Client: The target is a histidine kinase from the Rhizobium/Agrobacterium group.

Target sequence: MHSMRDSDSYAEPDCEAGIYTWCLEDDILYGDTALAALFGLDPAATLRGLSVTDYIARVHPDDQGKVAQLIREAVEDGRPYRAKYRVVNASGLIRPVMAFGRCFRDRTGIPVHYAGIVHSLDHLLS

Starting nanobody, numbered sequentially along the chain: EVQLLESGGGEVQPGGSLRLSCAASGSSSGVISDSWYRQAPGKQREWVSTIRFLGIIDYAESVKGRFTISRDNAKNTLYLQMSSLRAEDTAVYYCARNVRFPLDRRRSETYWGQGTLVTVKP

Consultant: Every structure and binding effect we discuss is predicted by computation, not measured.

Client: What does R106H, in the binder's CDR3, do?

Consultant: It brings a large predicted loss. The arginine rests against target I28, and with histidine the binder has no reliable placement. The shorter side chain may fit poorly in this version of the loop. The starting design remains the template, the best design so far, on which each mutant is built.

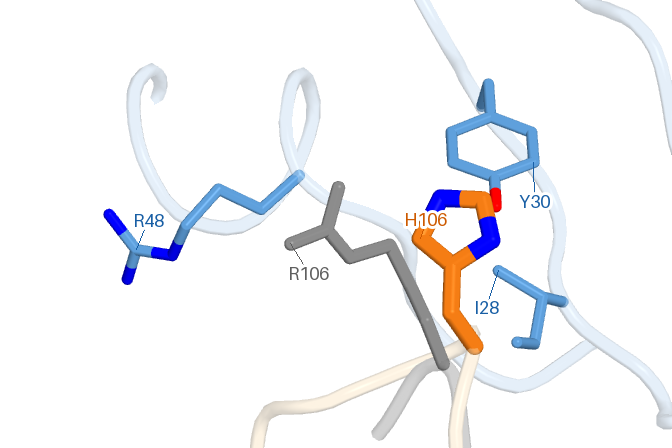
R106H overlaid on the template's pose near target I28, Y30 and R48, with the old side chain gray, the new one orange and target residues blue. Each close-up shows one of several predicted models, with close polar atoms joined by dashes; the discussion ignores those that don't recur across predictions.

Client: And R106K, at the same position?

Consultant: That is a predicted loss too, though a smaller one. Lysine keeps the positive charge, yet the binding geometry becomes uncertain. This suggests that charge alone cannot replace arginine's fit against target I28.

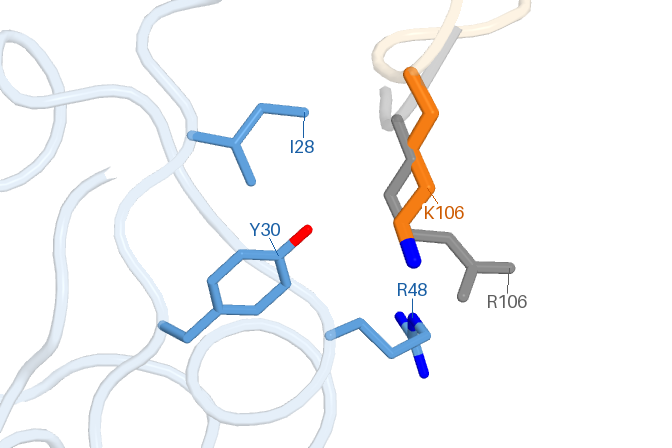
R106K beside target I28, Y30 and R48.

Client: How does L54D in CDR2 fare?

Consultant: The predicted loss is large. Binder L54 sits among target V52, I56 and I71, while its backbone hydrogen-bonds to target R72. The mutant has no dependable placement, probably because burying a carboxylate among those hydrophobic side chains is costly.

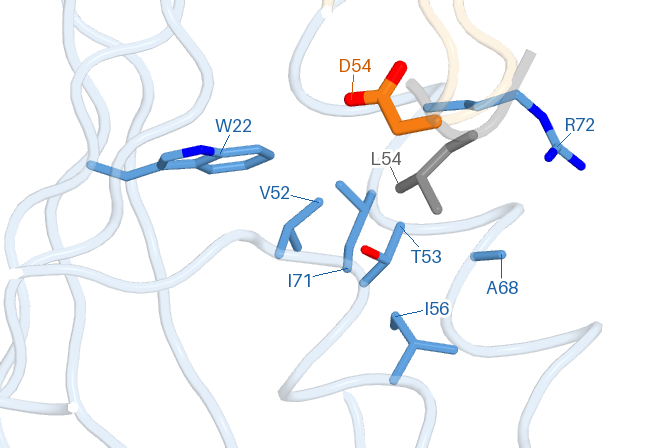
L54D overlaid on the template's pose, with target residues including V52, I56, I71 and R72.

Client: What about R105Q in CDR3?

Consultant: Predicted binding is essentially unchanged. The arginine lies against target L50, hydrogen-bonds to the G49 backbone and forms a salt bridge with target D54, whereas glutamine only grazes target I28. Binder L54 also loses target I71. New contacts may compensate: binder W47 meets target I110, and binder D58 touches target P111 and pairs with the target's own R105. The change is not kept.

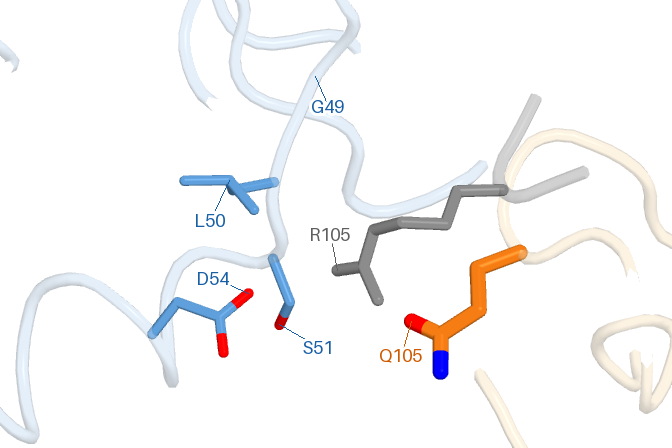
R105Q near target G49, L50, S51 and D54.

Client: And if the change is R105I?

Consultant: It gives a predicted gain and becomes the template. Isoleucine gives up the arginine's polar bonds but nestles against target I28, G49 and L50, and binder R106 picks up a hydrogen bond to the target R48 backbone. A compact hydrophobic side chain seems to suit this patch better than a long charged one.

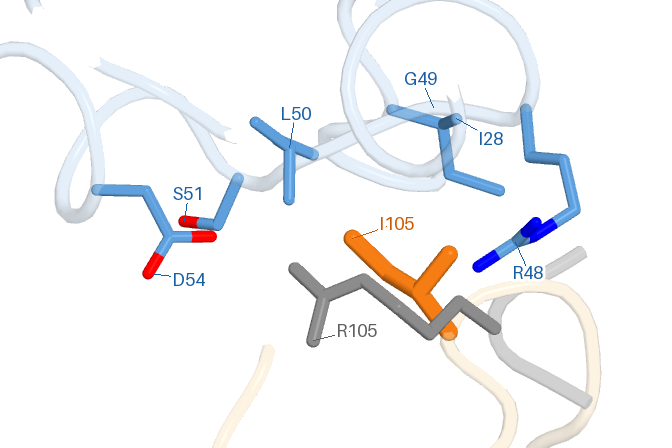
R105I with target I28, R48, G49, L50, S51 and D54.

Client: What happens with G55D in CDR2?

Consultant: The prediction is neutral, so glycine stays. Either residue merely brushes target R72 and E76, which may be why the added charge matters little. Binder F53 loses its contact with target L24 at no evident cost.

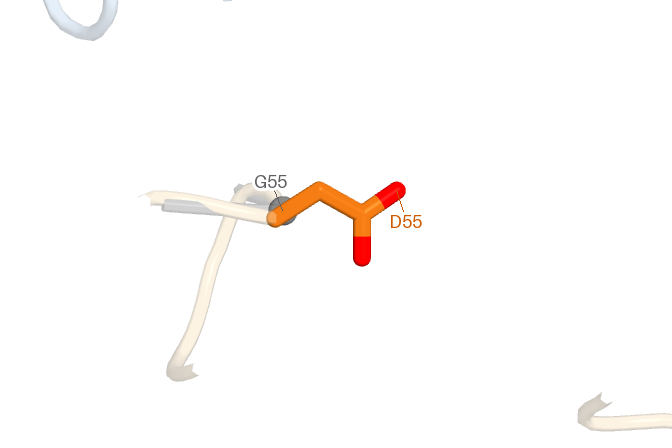
G55D, with no target residue close enough to be drawn.

Client: How about F53P, in the same loop?

Consultant: This mutant shows a large predicted gain and is the new template. Phenylalanine touches target W22, L24, D27 and V52, while proline keeps only D27. However, binder L54 now reaches target A68, and binder I56 reaches target W22. Proline is small and restricts the backbone, so it may help the loop seat its neighbours better. A residue's own contacts need not reflect its value.

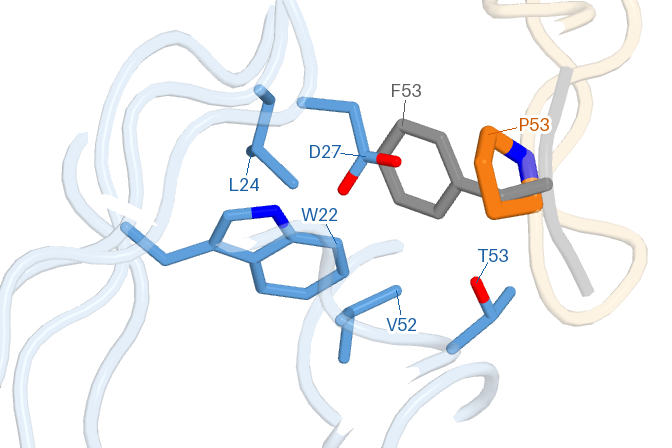
F53P among target W22, L24, D27, V52 and T53.

Client: What does I32M do in CDR1?

Consultant: It causes a large predicted loss. Isoleucine leans on target D26, and with methionine no trustworthy complex emerges. That modest contact does not explain so big an effect, though the branched side chain might also support the binder's local shape.

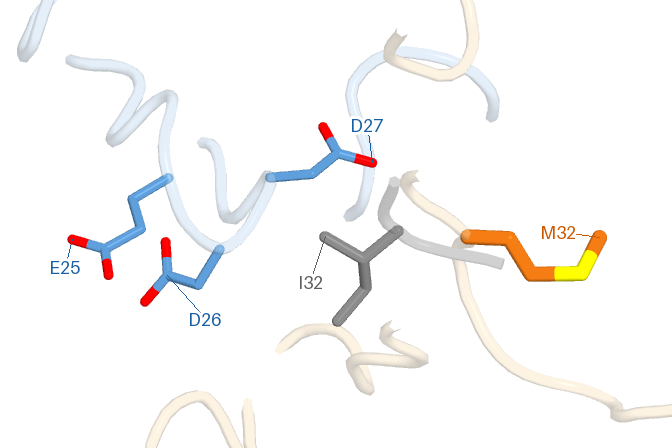
I32M overlaid on the template's pose near target E25, D26 and D27.

Client: What comes of P53R+R106L, spanning CDR2 and CDR3?

Consultant: A large loss is predicted. The pair removes the proline beside target D27 and the arginine that bonds to the target R48 backbone, leaving the binder's position unresolved. Leucine has no side-chain hydrogen-bond donor, and arginine at 53 may loosen CDR2, but their effects cannot be separated.

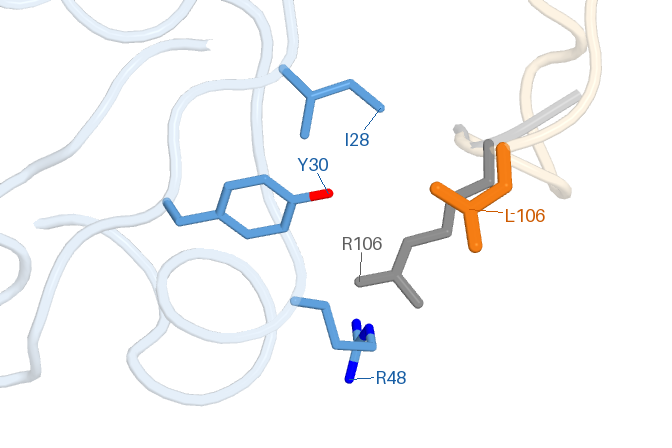
R106L overlaid on the template's pose near target I28, Y30 and R48.

Client: And L54P+I105L?

Consultant: That pair also gives a large predicted loss. In the template, binder L54 fills the patch formed by target V52, I56, A68 and I71, and binder I105 touches target I28 and L50. The mutant cannot be placed with confidence. Proline lacks leucine's reach and could disturb the backbone bond to target R72, but the altered branching at 105 may contribute too.

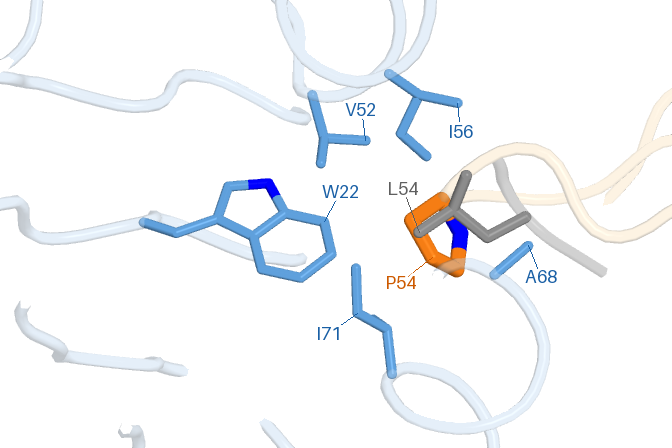
L54P with target W22, V52, I56, A68 and I71.

Client: How does P53K+I105Y compare with the template?

Consultant: It suffers a large predicted loss. Flexible lysine replaces proline beside target D27, and bulky tyrosine replaces isoleucine against target I28 and L50. No clear binding arrangement remains. Both sites may prefer compact residues, although either change could be responsible.

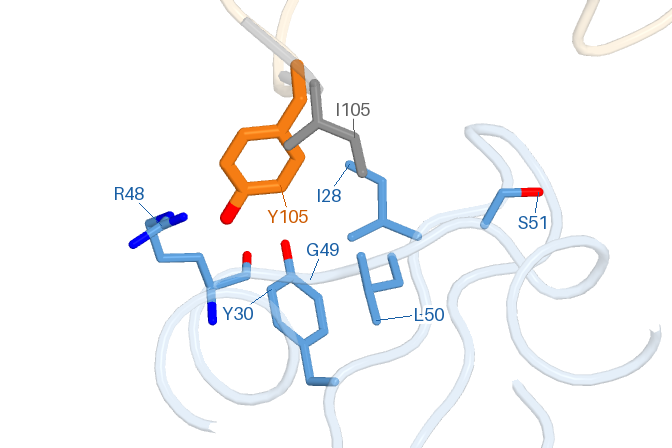
I105Y overlaid on the template's pose, with target residues including I28, G49 and L50.

Client: What about I57T+N98K, in CDR2 and CDR3?

Consultant: Together they yield a predicted gain, and both enter the template. Threonine keeps the backbone hydrogen bond from binder position 57 to target E76 and adds one through its side chain. Binder N98 has no steady contact, whereas lysine forms salt bridges with target E25 and D26 and hydrogen-bonds to the E25 backbone. Both plausibly help by giving acidic groups a partner, so neither gets sole credit.

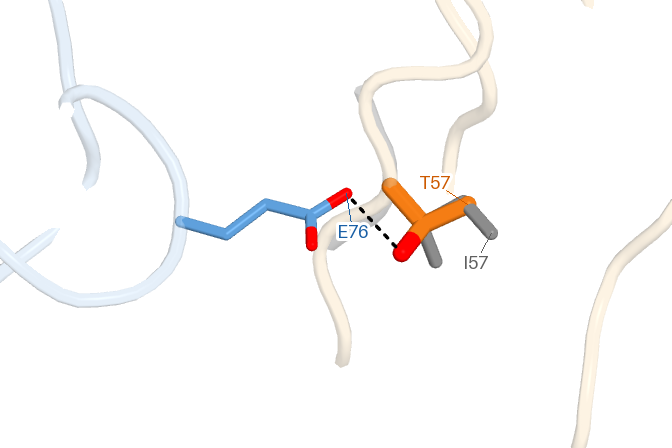
I57T beside target E76.

Client: What is the effect of I56Y in the binder's CDR2?

Consultant: It is a large predicted loss. Isoleucine contacts target W22, R72 and V75, while tyrosine lies against V75, E76 and P111. Binder R52 gains a hydrogen bond to the target L24 backbone, but binder P53 loses target D27, and binder L54 loses target I56 and A68. The larger ring appears to push its neighbours out of place.

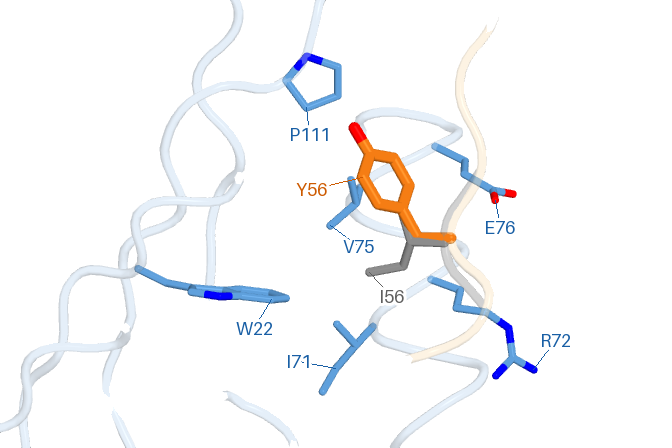
Binder I56Y among target W22, I71, R72, V75, E76 and P111.

Client: And R100Y in CDR3?

Consultant: Here too the predicted loss is large. Arginine hydrogen-bonds to the backbones of target D26 and D27 and forms a salt bridge with D27. Tyrosine has neither the charge nor the same set of donors, which probably explains why the mutant finds no convincing placement.

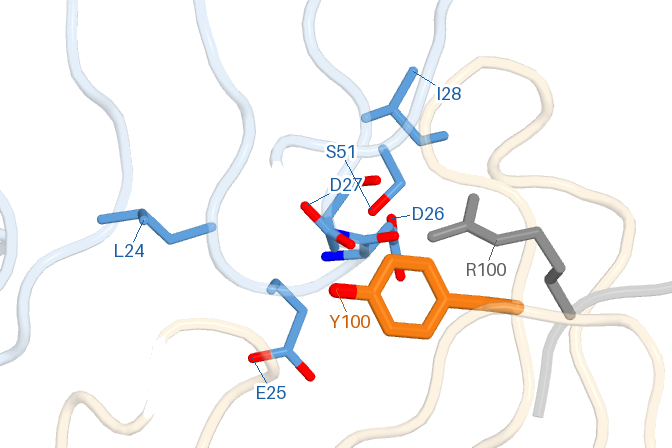
R100Y overlaid on the template's pose, with target residues including E25, D26 and D27.

Client: How does I56E+R106L turn out?

Consultant: It ends in a large predicted loss. Binder I56 lies against target W22, R72 and V75, whereas R106 only skims target I28 and Y30 in this template. The mutant's binding geometry is uncertain. A carboxylate near W22 and V75 is a plausible cause, but the pair does not isolate it.

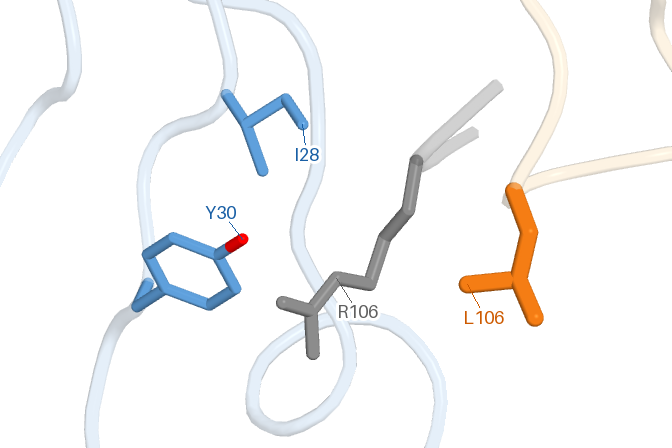
R106L overlaid on the template's pose near target I28 and Y30.

Client: What about D58T+R106H, in CDR2 and CDR3?

Consultant: The pair produces a predicted gain and becomes the template. Binder D58 hardly reaches target I110 and P111, while threonine settles against P111. Histidine replaces the arginine's glancing contacts with packing against target I28, Y30 and R48, plus hydrogen bonds to Y30 and the R48 backbone. Elsewhere, binder R52 bonds to the target L24 backbone, and binder I56 loses target W22.

R106H alone is a large predicted loss in the starting design, so histidine's fit seems to depend on its surroundings. The difference could come from T58, the neighbouring I105 or the other changes already carried forward.

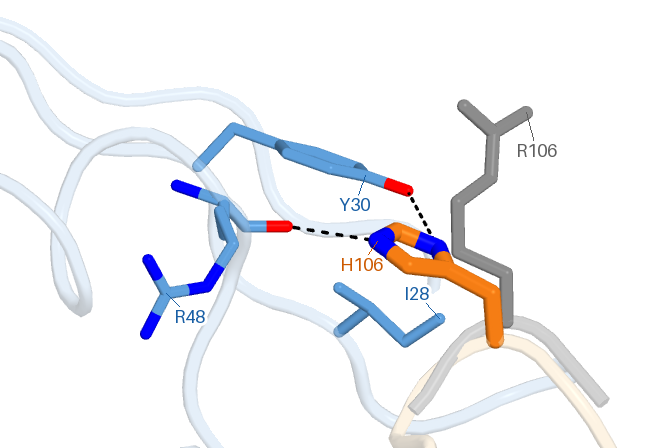
R106H with target I28, Y30 and R48.

Client: And R100E+H106D, both in CDR3?

Consultant: The prediction is a large loss. Glutamate puts a negative charge where arginine binds target D26 and D27, and aspartate removes the ring that fits against target I28, Y30 and R48. The binder has no reliable placement. Repulsion and lost packing are both likely, in unknown proportions.

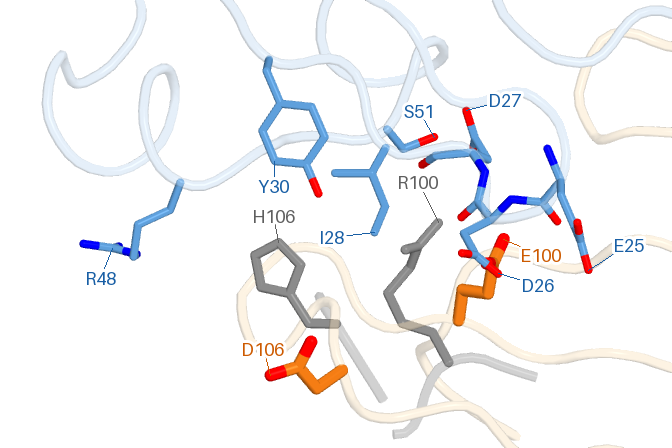
R100E+H106D overlaid on the template's pose, with target residues including D26, D27, I28, Y30 and R48.

Client: Which design comes out best overall?

Consultant: The one carrying F53P+I57T+D58T+N98K+R105I+R106H. It shows a large predicted gain over the start, and its interface is modelled with confidence.

Its sequence: EVQLLESGGGEVQPGGSLRLSCAASGSSSGVISDSWYRQAPGKQREWVSTIRPLGITTYAESVKGRFTISRDNAKNTLYLQMSSLRAEDTAVYYCARKVRFPLDIHRSETYWGQGTLVTVKP

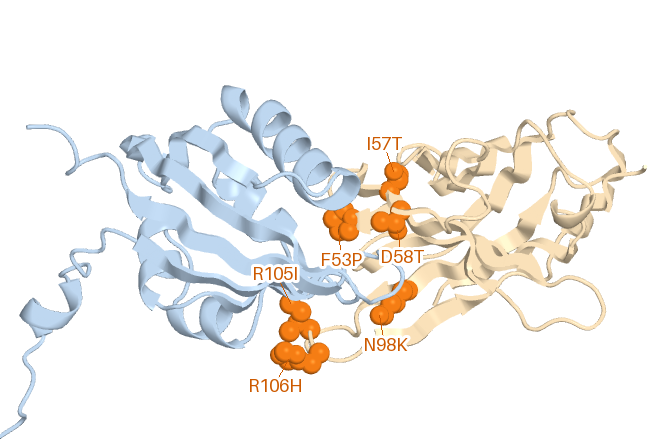
The whole final complex, with the target pale blue, the binder pale orange and side chains that differ from the start as orange spheres.

Client: So what does this target want from a binder?

Consultant: In CDR2, the predictions favor aliphatic side chains against the target's helices: binder L54 at target V52, I56, A68 and I71, and binder I56 at target R72 and V75, with a compact proline at 53. Threonines at 57 and 58, each favored as part of a pair of changes, meet target E76 and P111.

In CDR3, they favor positive hydrogen-bond donors facing the target's acidic E25, D26 and D27, namely R100 and, again as part of a pair, K98. They also favor isoleucine at 105 against target I28, G49 and L50. Histidine at 106 suits target Y30 and R48, but is favored only alongside the other changes. In CDR1, isoleucine is preferred to methionine at 32.

The predictions argue against aspartate at binder position 54, a bulky ring at 56 and giving up the arginine at 100. Long basic residues at 53 and leucine or aspartate at 106 also look unfavorable, though that evidence comes only from paired changes.